The target is a dCTP deaminase from Chloroflexota, or possibly one domain of it. The binding site combines a helical stretch near its N-terminus with nearby loops and a little strand.

Target sequence: MAILSDQEIWFLIQSVRLKIDPIPEQEAVSPSAIDLTLGSSFRVFEEIEEDNDSAVTLSIDTRQSGRVMDALERYSTTEVIQDGGSLELKPGRFALAWTREHITLPNFLAARVEGRSTAARVGLSVHQSAPTVHSTFSGRLQLEMTNAGPFTIQLFPGQTICQLILETMSLPALNPLQSVHQSR

The starting design is a 68-residue minibinder: SEEYFKKLLRKKFIANEEDAEEFLSFIRSISDESIYDIRPLFVRQVGSPKKIPLKDFLKELKEEVARQ

Predicted structure:
Amino acid sequence: MAILSDQEIWFLIQSVRLKIDPIPEQEAVSPSAIDLTLGSSFRVFEEIEEDNDSAVTLSIDTRQSGRVMDALERYSTTEVIQDGGSLELKPGRFALAWTREHITLPNFLAARVEGRSTAARVGLSVHQSAPTVHSTFSGRLQLEMTNAGPFTIQLFPGQTICQLILETMSLPALNPLQSVHQSR
Amino acid sequence: SEEYFKKLLRKKFIANEEDAEEFLSFIRSISDESIYDIRPLFVRQVGSPKKIPLKDFLKELKEEVARQ
């Protein structure tokens, strides 16, 4: 089991078993990772201010997936940023985003999403607790972005936003991914 | 991207442009199972210090796929 180098990454891309659409430019494939870019769609949250009303509580039991989805629908909106525009992510704010690239992994690869160090140094994270991209995944990668820094961060569609680290599995996956990750 | 991979092939093997084109056509034409089977052979060969003709390597891969 090993992290794929650029030599093997290109072999699998060119054999069309690692599908990345659009196909990365040569410079996006580093020695041990693939740079991915930010898409145009964001899910942004309203500022939720608690009134001092004792009858209103804004809490979510994450064991109940229906409640999580309800909160997303009620307290967030989808924004599409046009060419040349940006999304401003103010300090302390959270947004969902997706990579521009659609990625399909064969049943013998898995991957991890990692941030880039320069953005991380100003407090941008691109995943919370689930960087794993399971084998057989097919889709745009969802990015769970938080600004923990003191500055407003401008996010531009098309910018390099994260990197994908690919790993071989000791055996191909027996069961294809059936999780909500494919349905997002 | 395709041009970069053809440069990789010419760097790692004794090959001309036509050999690289033929190799690309082959790996795009075979099944997912066949790619899984030959992937370790590719990794082993490009990690080797000795270059071989890409045509000879391709013949080896075709024989491996045929053993399916």
């Amino acid at each position: 089991m090993a992290i794929l180098s650029d030599q093997e990454i290109w072999f699998l891309i060119q054999s069309v078993r690692l599908k990345i659409d659009p196909i990365p430019e040569q410079e996006a494939v580093s020695p041990s990772a693939i740079d991915l870019t930010l898409g145009s769609s964001f899910r942004v949250f309203e500022e939720i201010e608690e009134d001092n009303d004792s009858a209103v509580t804004l809490s979510i039991d994450t064991r109940q997936s229906g409640r999580v989805m309800d909160a997303l629908e009620r307290y967030s909106t989808t924004e599409v940023i046009q060419d040349g525009g940006s999304l401003e992510l103010k300090p302390g704010r959270f947004a969902l985003a997706w990579t521009r690239e659609h990625i399909t992994l064969p049943n013998f690869l898995a991957a991890r999403v990692e941030g880039r160090s320069t953005a991380a140094r100003v407090g941008l994270s691109v995943h919370q607790s689930a960087p794993t991209v399971h084998s057989t995944f097919s889709g745009r990668l969802q990015l769970e972005m938080t600004n923990a820094g003191p500055f407003t961060i401008q996010l531009f569609p098309g910018q390099t936003i994260c990197q994908l680290i690919l790993e071989t599995m000791s055996l191909p996956a027996l069961n294809p991914l059936q999780s909500v990750h494919q349905s997002r | 991207s395709e041009e970069y991979f053809k440069k990789l092939l010419r760097k790692k093997f004794i090959a001309n442009e036509e050999d690289a084109e033929e190799f690309l056509s082959f790996i795009r034409s075979i099944s997912d199972e066949s790619i899984y089977d030959i992937r370790p052979l590719f990794v082993r060969q490009v990690g080797s210090p000795k270059k071989i003709p890409l045509k000879d390597f391709l013949k080896e891969l075709k024989e491996e796929v045929a053993r399916q």

All structures and binding changes here are computed, and none has been confirmed by measurement. Each step makes substitutions in the binder and compares the result with the baseline, the best design so far.

## Step 1: Position 36

Problem: Predict the outcome of Tyr36 to Phe on complex formation.

Solution: It is predicted to be essentially unaffected, so the baseline stays. From the binder's third helix, either ring rests against target Phe108 and Pro172, suggesting that the hydroxyl adds little.

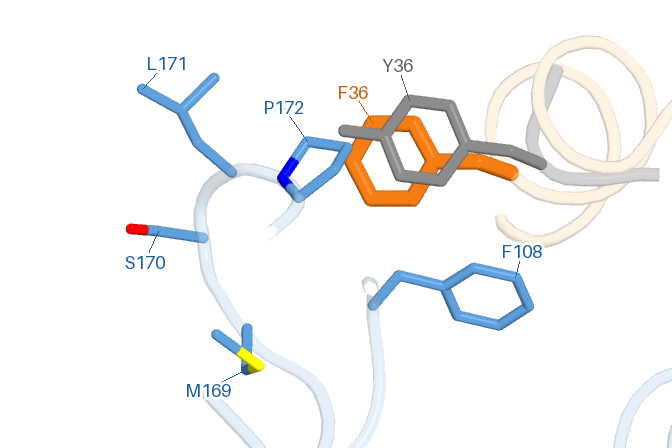
Tyr36 to Phe beside target Phe108 and Pro172, with the old side chain gray, the new one orange and target residues blue. Dashes in these pictures mark polar contacts in a single prediction; the text goes by what most predictions agree on, which may be fewer bonds.

## Step 2: Positions 8 and 42

Problem: Would Leu8 to Gln with Phe42 to Tyr be a step backward?

Solution: Yes, predicted binding worsens sharply, and neither is kept. In the baseline, Leu8 in the first helix meets target Gln7, while Phe42 in the third meets target Phe11. The variant has no reliable pose. Both substitutions add polarity, which may disturb packing, but their effects cannot be separated here.

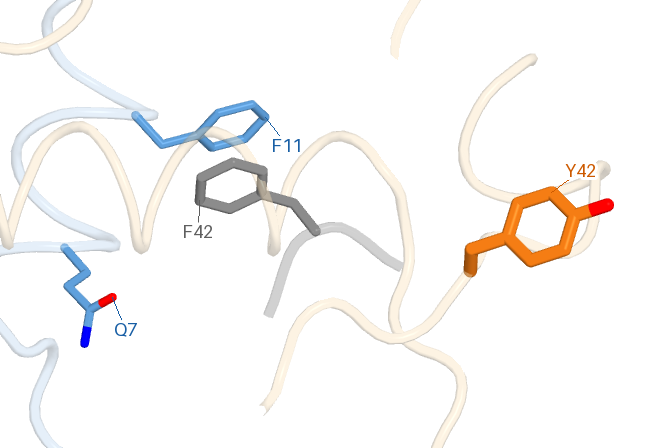
Phe42 to Tyr, laid onto the baseline's pose, near target Gln7 and Phe11.

## Step 3: Positions 39 and 42

Problem: Does Arg39 to Tyr with Phe42 to Tyr help or hurt?

Solution: It helps, by prediction, and becomes the baseline. In the third helix, Arg39's salt bridge to target Glu8 gives way to a hydrogen bond from Tyr39, which keeps contact with target Phe11 and also reaches Leu12 and Thr168. Tyr42 stays against Phe11 and adds a hydrogen bond to the backbone of target Gln7.

Tyrosine's ring and hydroxyl seem suited to this mixed surface, though the credit belongs to the pair. With Tyr42 tolerated here, Gln8 looks the likelier culprit in step 2.

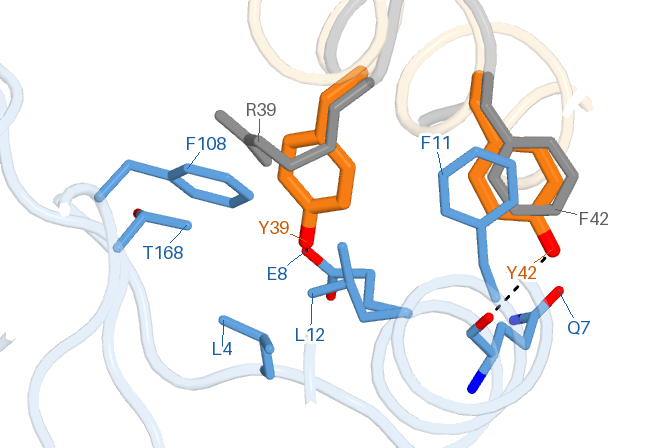
Arg39 to Tyr and Phe42 to Tyr among target Gln7, Glu8, Phe11, Leu12 and Thr168.

## Step 4: Positions 12 and 24

Problem: Does Lys12 to Asn with Leu24 to His do anything to binding?

Solution: Not really; the prediction is neutral and the baseline stands. Asn12 preserves the first helix's hydrogen bond to target Gln7. In the second helix, His24 touches target Gln14 as leucine does and adds a hydrogen bond. However, binder Arg28 loses one to Gln14, and other contacts shift, so gains and losses may cancel.

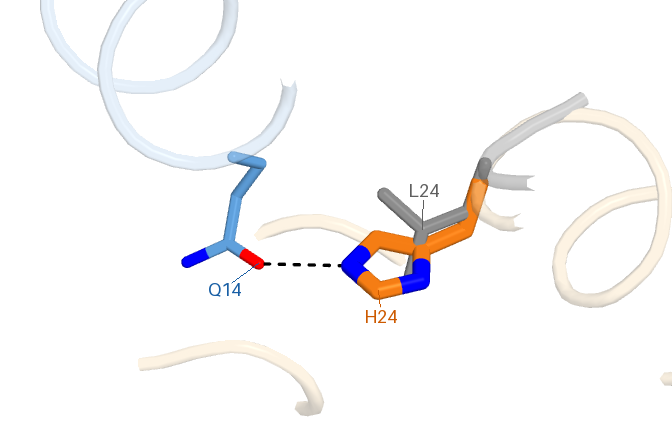
Leu24 to His beside target Gln14.

## Step 5: Positions 8, 20 and 36

Problem: Before I order Leu8 to Met, Ala20 to Leu and Tyr36 to Phe together, do they hurt binding?

Solution: No, they are predicted to help, and all three join the baseline. Leu8 only grazes target Gln7 and Trp10 by now, whereas the longer, flexible Met8 settles against both. Position 20, in the second helix, has no lasting target contact either way, and Phe36 keeps tyrosine's partners.

The gain comes despite lost contacts, including binder Lys12's hydrogen bond to Gln7. Met8 is a plausible contributor, but is not tested alone.

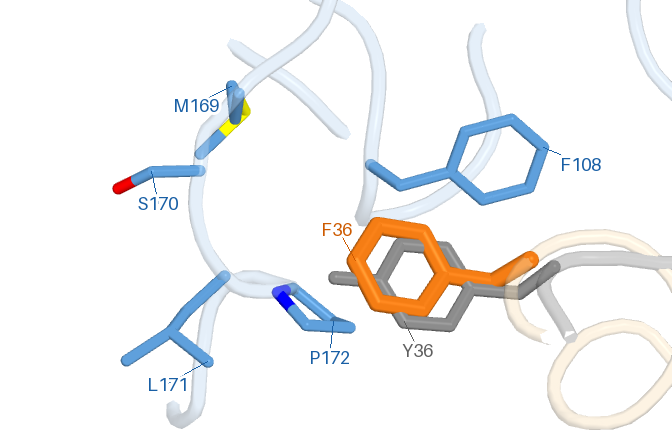
Tyr36 to Phe beside target Phe108 and Pro172.

## Step 6: Positions 24, 30 and 42

Problem: Judge the variant with Leu24 to Met, Ile30 to Asp and Tyr42 to Arg: does binding drop?

Solution: Yes, predicted binding drops steeply, and the baseline stays. Before the change, Leu24 skims target Gln14, the loop backbone at Ile30 hydrogen-bonds to target Arg17, and Tyr42 engages target Gln7 and Phe11. Afterward, no dependable pose emerges. Replacing a hydrophobic residue and a ring with charges could be responsible, but no substitution is isolated.

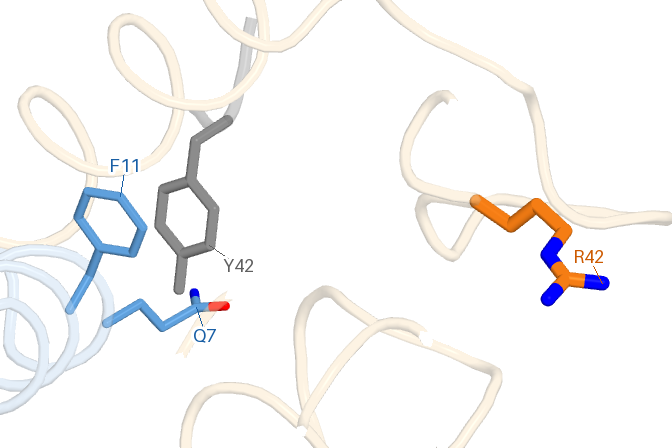
Tyr42 to Arg, laid onto the baseline's pose, near target Gln7 and Phe11.

## Step 7: Position 35

Problem: How does Ile35 to Asn affect complex formation?

Solution: It is predicted to be disfavored, so Ile35 stays. This third-helix isoleucine lies against target Arg17 and Phe108, while asparagine retains only Arg17. A polar amide is probably a poor partner for the phenyl ring.

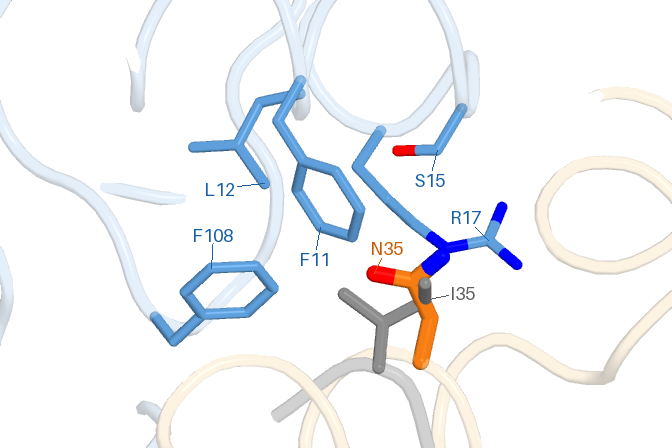
Ile35 to Asn near target Arg17 and Phe108.

## Step 8: Positions 1 and 36

Problem: Would Ser1 to Ile with Phe36 to Gln set this binder back?

Solution: Yes, modelled binding is far worse, and both are dropped. The N-terminal residue makes only glancing contacts either way. Gln36 keeps target Phe108 and gains a hydrogen bond to Asn107, but loses Pro172. Binder Ile35 also loses Phe108, Tyr39 loses target Thr168, and Arg28 loses target Ser15. Removing the ring likely loosens this patch, though Ile1 may contribute.

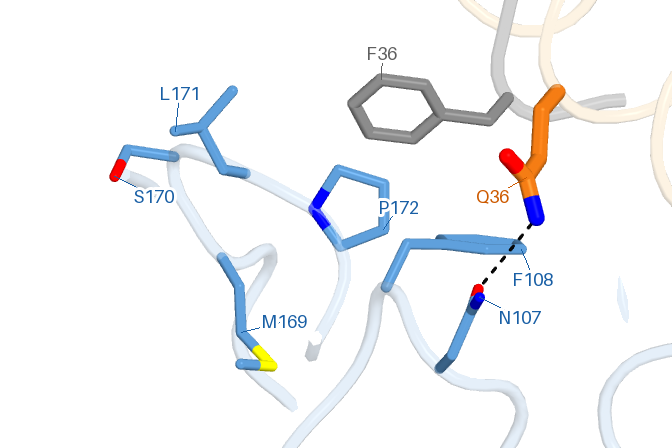
Phe36 to Gln near target Asn107, Phe108 and Pro172.

## Step 9: Position 5

Problem: Does Phe5 to Met help or hurt?

Solution: It hurts predicted binding badly, so Phe5 stays. Both first-helix side chains touch target Trp10, Phe11 and Gln14, and binder Ser31 even gains a backbone hydrogen bond to target Arg17. The contacts don't explain the loss. Perhaps a rigid, flat ring fits these aromatic neighbors better than a flexible chain.

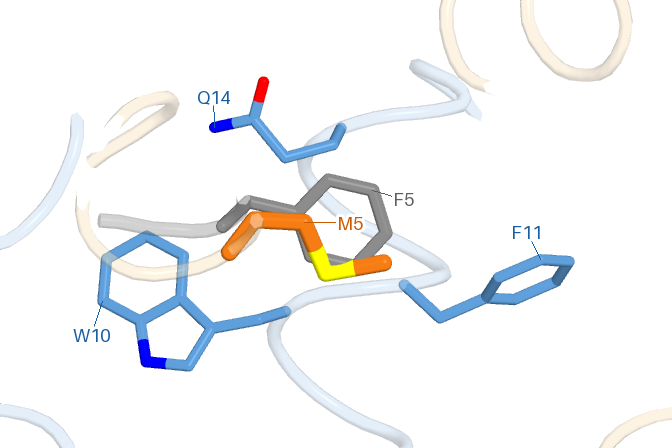
Phe5 to Met beside target Trp10, Phe11 and Gln14.

## Step 10: Positions 12 and 39

Problem: Does Lys12 to Glu with Tyr39 to Asp change binding at all?

Solution: Yes, it is predicted to weaken greatly, and neither is kept. No trustworthy pose is found. Baseline Lys12 only brushes target Gln7, but Tyr39 spans target Glu8, Phe11, Leu12 and Thr168. Aspartate would remove that ring and put negative charge near Glu8, making it the stronger suspect.

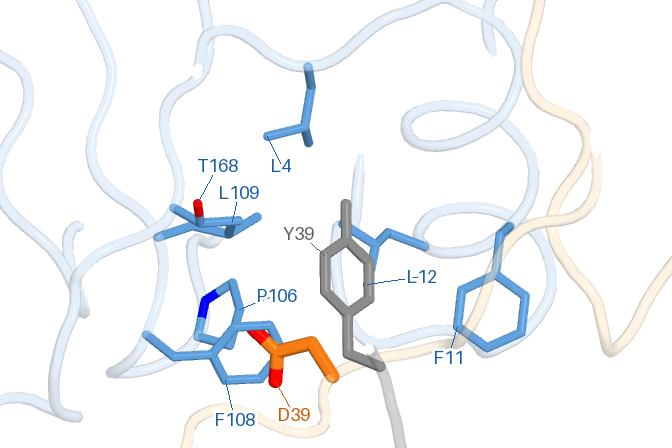
Tyr39 to Asp, laid onto the baseline's pose, near target Phe11, Leu12 and Thr168.

## Step 11: Positions 2 and 5

Problem: Before Glu2 to Asn with Phe5 to Gly goes on the order sheet, does it hurt binding?

Solution: Yes, computed binding suffers heavily, and the baseline stands. Position 2 skims target Gln14 either way. Gly5 gives up target Trp10 and Phe11 and hardly reaches Gln14, while binder Arg28 loses a hydrogen bond to Gln14. Glycine can also destabilize helices. Alongside step 9, this points to the missing ring.

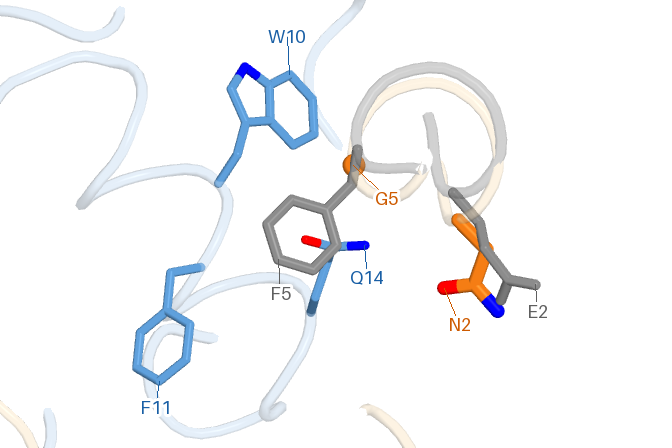
Phe5 to Gly and Glu2 to Asn near target Trp10, Phe11 and Gln14.

## Step 12: Position 35

Problem: Judge the Ile35 to Phe variant: does binding drop?

Solution: No, predicted binding climbs, and this becomes the baseline. Phenylalanine keeps isoleucine's contacts with target Arg17 and Phe108 and extends to Phe11, Leu12 and Ser15. Given asparagine's result, the position appears to be a roomy hydrophobic recess that a ring fills more fully.

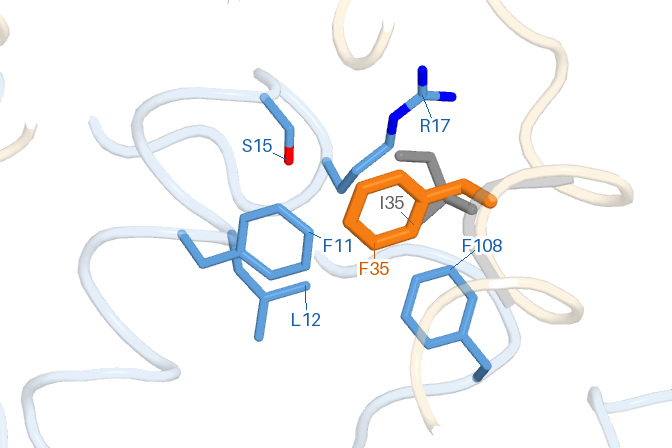
Ile35 to Phe among target Phe11, Leu12, Ser15, Arg17 and Phe108.

## Step 13: Position 46

Problem: Predict the effect of Val46 to Ile on complex formation.

Solution: Little change is predicted, so Val46 stays. Isoleucine's extra carbon firms up a faint contact between the third helix and target Gln7, but added bulk against this polar residue apparently earns little.

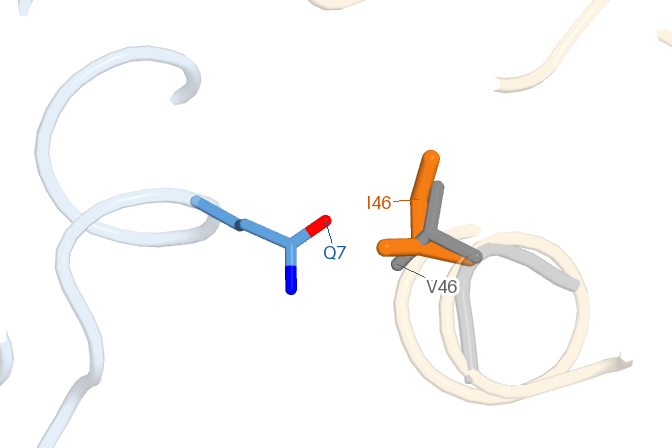
Val46 to Ile beside target Gln7.

## Step 14: Positions 2 and 21

Problem: Would Glu2 to Lys with Glu21 to Asp be a step backward?

Solution: No, the prediction is more like standing still, and neither is kept. Position 2 only grazes target Gln14 with either charge, and position 21 in the second helix makes no steady target contact. Binder Ser1 picks up target Trp10 and a hydrogen bond to Gln14, without evident benefit.

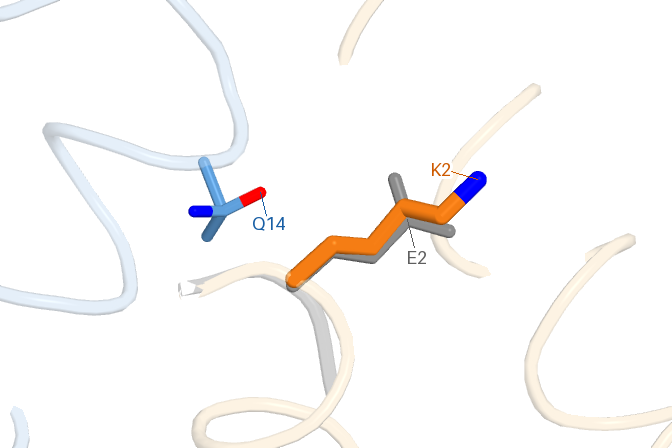
Glu2 to Lys near target Gln14.

## Step 15: Positions 2, 16 and 59

Problem: Do Glu2 to Lys, Asn16 to Thr and Lys59 to Gln together help or hurt?

Solution: Neither, by prediction, so the baseline holds. Lys2 again just brushes target Gln14. Positions 16, in a loop, and 59, in the fourth helix, have no persistent target contact before or after, which probably explains the indifference.

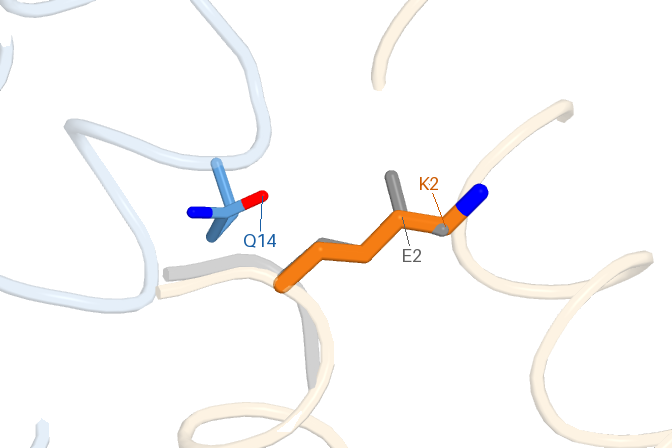
Glu2 to Lys beside target Gln14.

## Step 16: Positions 22, 24 and 46

Problem: Do Glu22 to Asp, Leu24 to Ile and Val46 to Ile together do anything to binding?

Solution: Not really; they are predicted to be neutral and are not adopted. Position 22 in the second helix stays clear of the target, and Ile24 loses a faint contact with target Gln14. Ile46 again meets target Gln7, and binder Arg28 gains target Val16. These shifts appear peripheral.

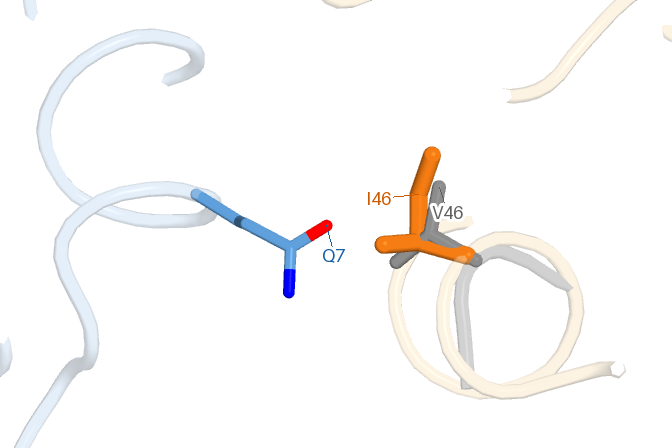
Val46 to Ile near target Gln7.

## What this target wants

The best design comes from step 12 and carries Met8, Leu20, Phe35, Phe36, Tyr39 and Tyr42. It is predicted to bind far better than the start, with a confidently modelled interface.

Final sequence: SEEYFKKMLRKKFIANEEDLEEFLSFIRSISDESFFDIYPLYVRQVGSPKKIPLKDFLKELKEEVARQ

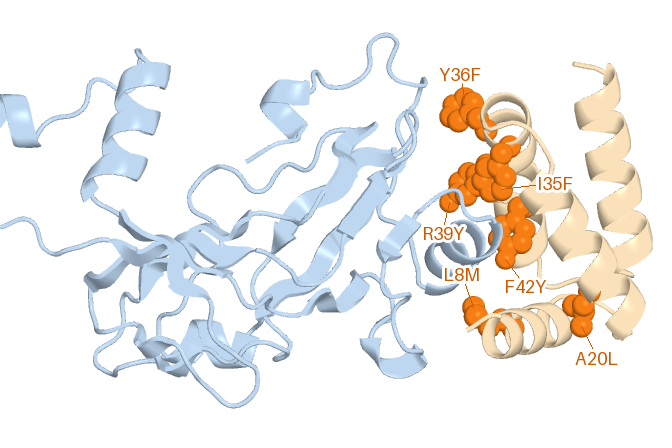
The final complex, with the target pale blue, the binder pale orange and side chains that differ from the start as orange spheres.

The predictions favor aromatic side chains around target Phe11 and Phe108. Phenylalanine is preferred at binder positions 5 and 35, and either phenylalanine or tyrosine suits position 36, against target Pro172. Tyrosines at 39 and 42 are favored as a pair, with Tyr39 also hydrogen-bonding to target Glu8. Methionine at 8 appears to suit target Gln7 and Trp10.

Binder Tyr4, Phe23, Ile27 and Val43 supply further packing. Polar links run from binder Arg28 to target Gln14, and from Asp32 and the backbone at 27 and 30 to target Arg17. None of these positions is varied alone, so their individual importance is untested.

The predictions argue against losing the ring at 5 or putting a small polar residue at 35. Less certainly, since they come with other substitutions, they disfavor glutamine at 8 or 36, aspartate at 30 or 39, and arginine at 42. Extra hydrogen bonds and changes at the rim offer little by themselves; the clearest modelled gain from a single substitution comes from filling hydrophobic space with a ring.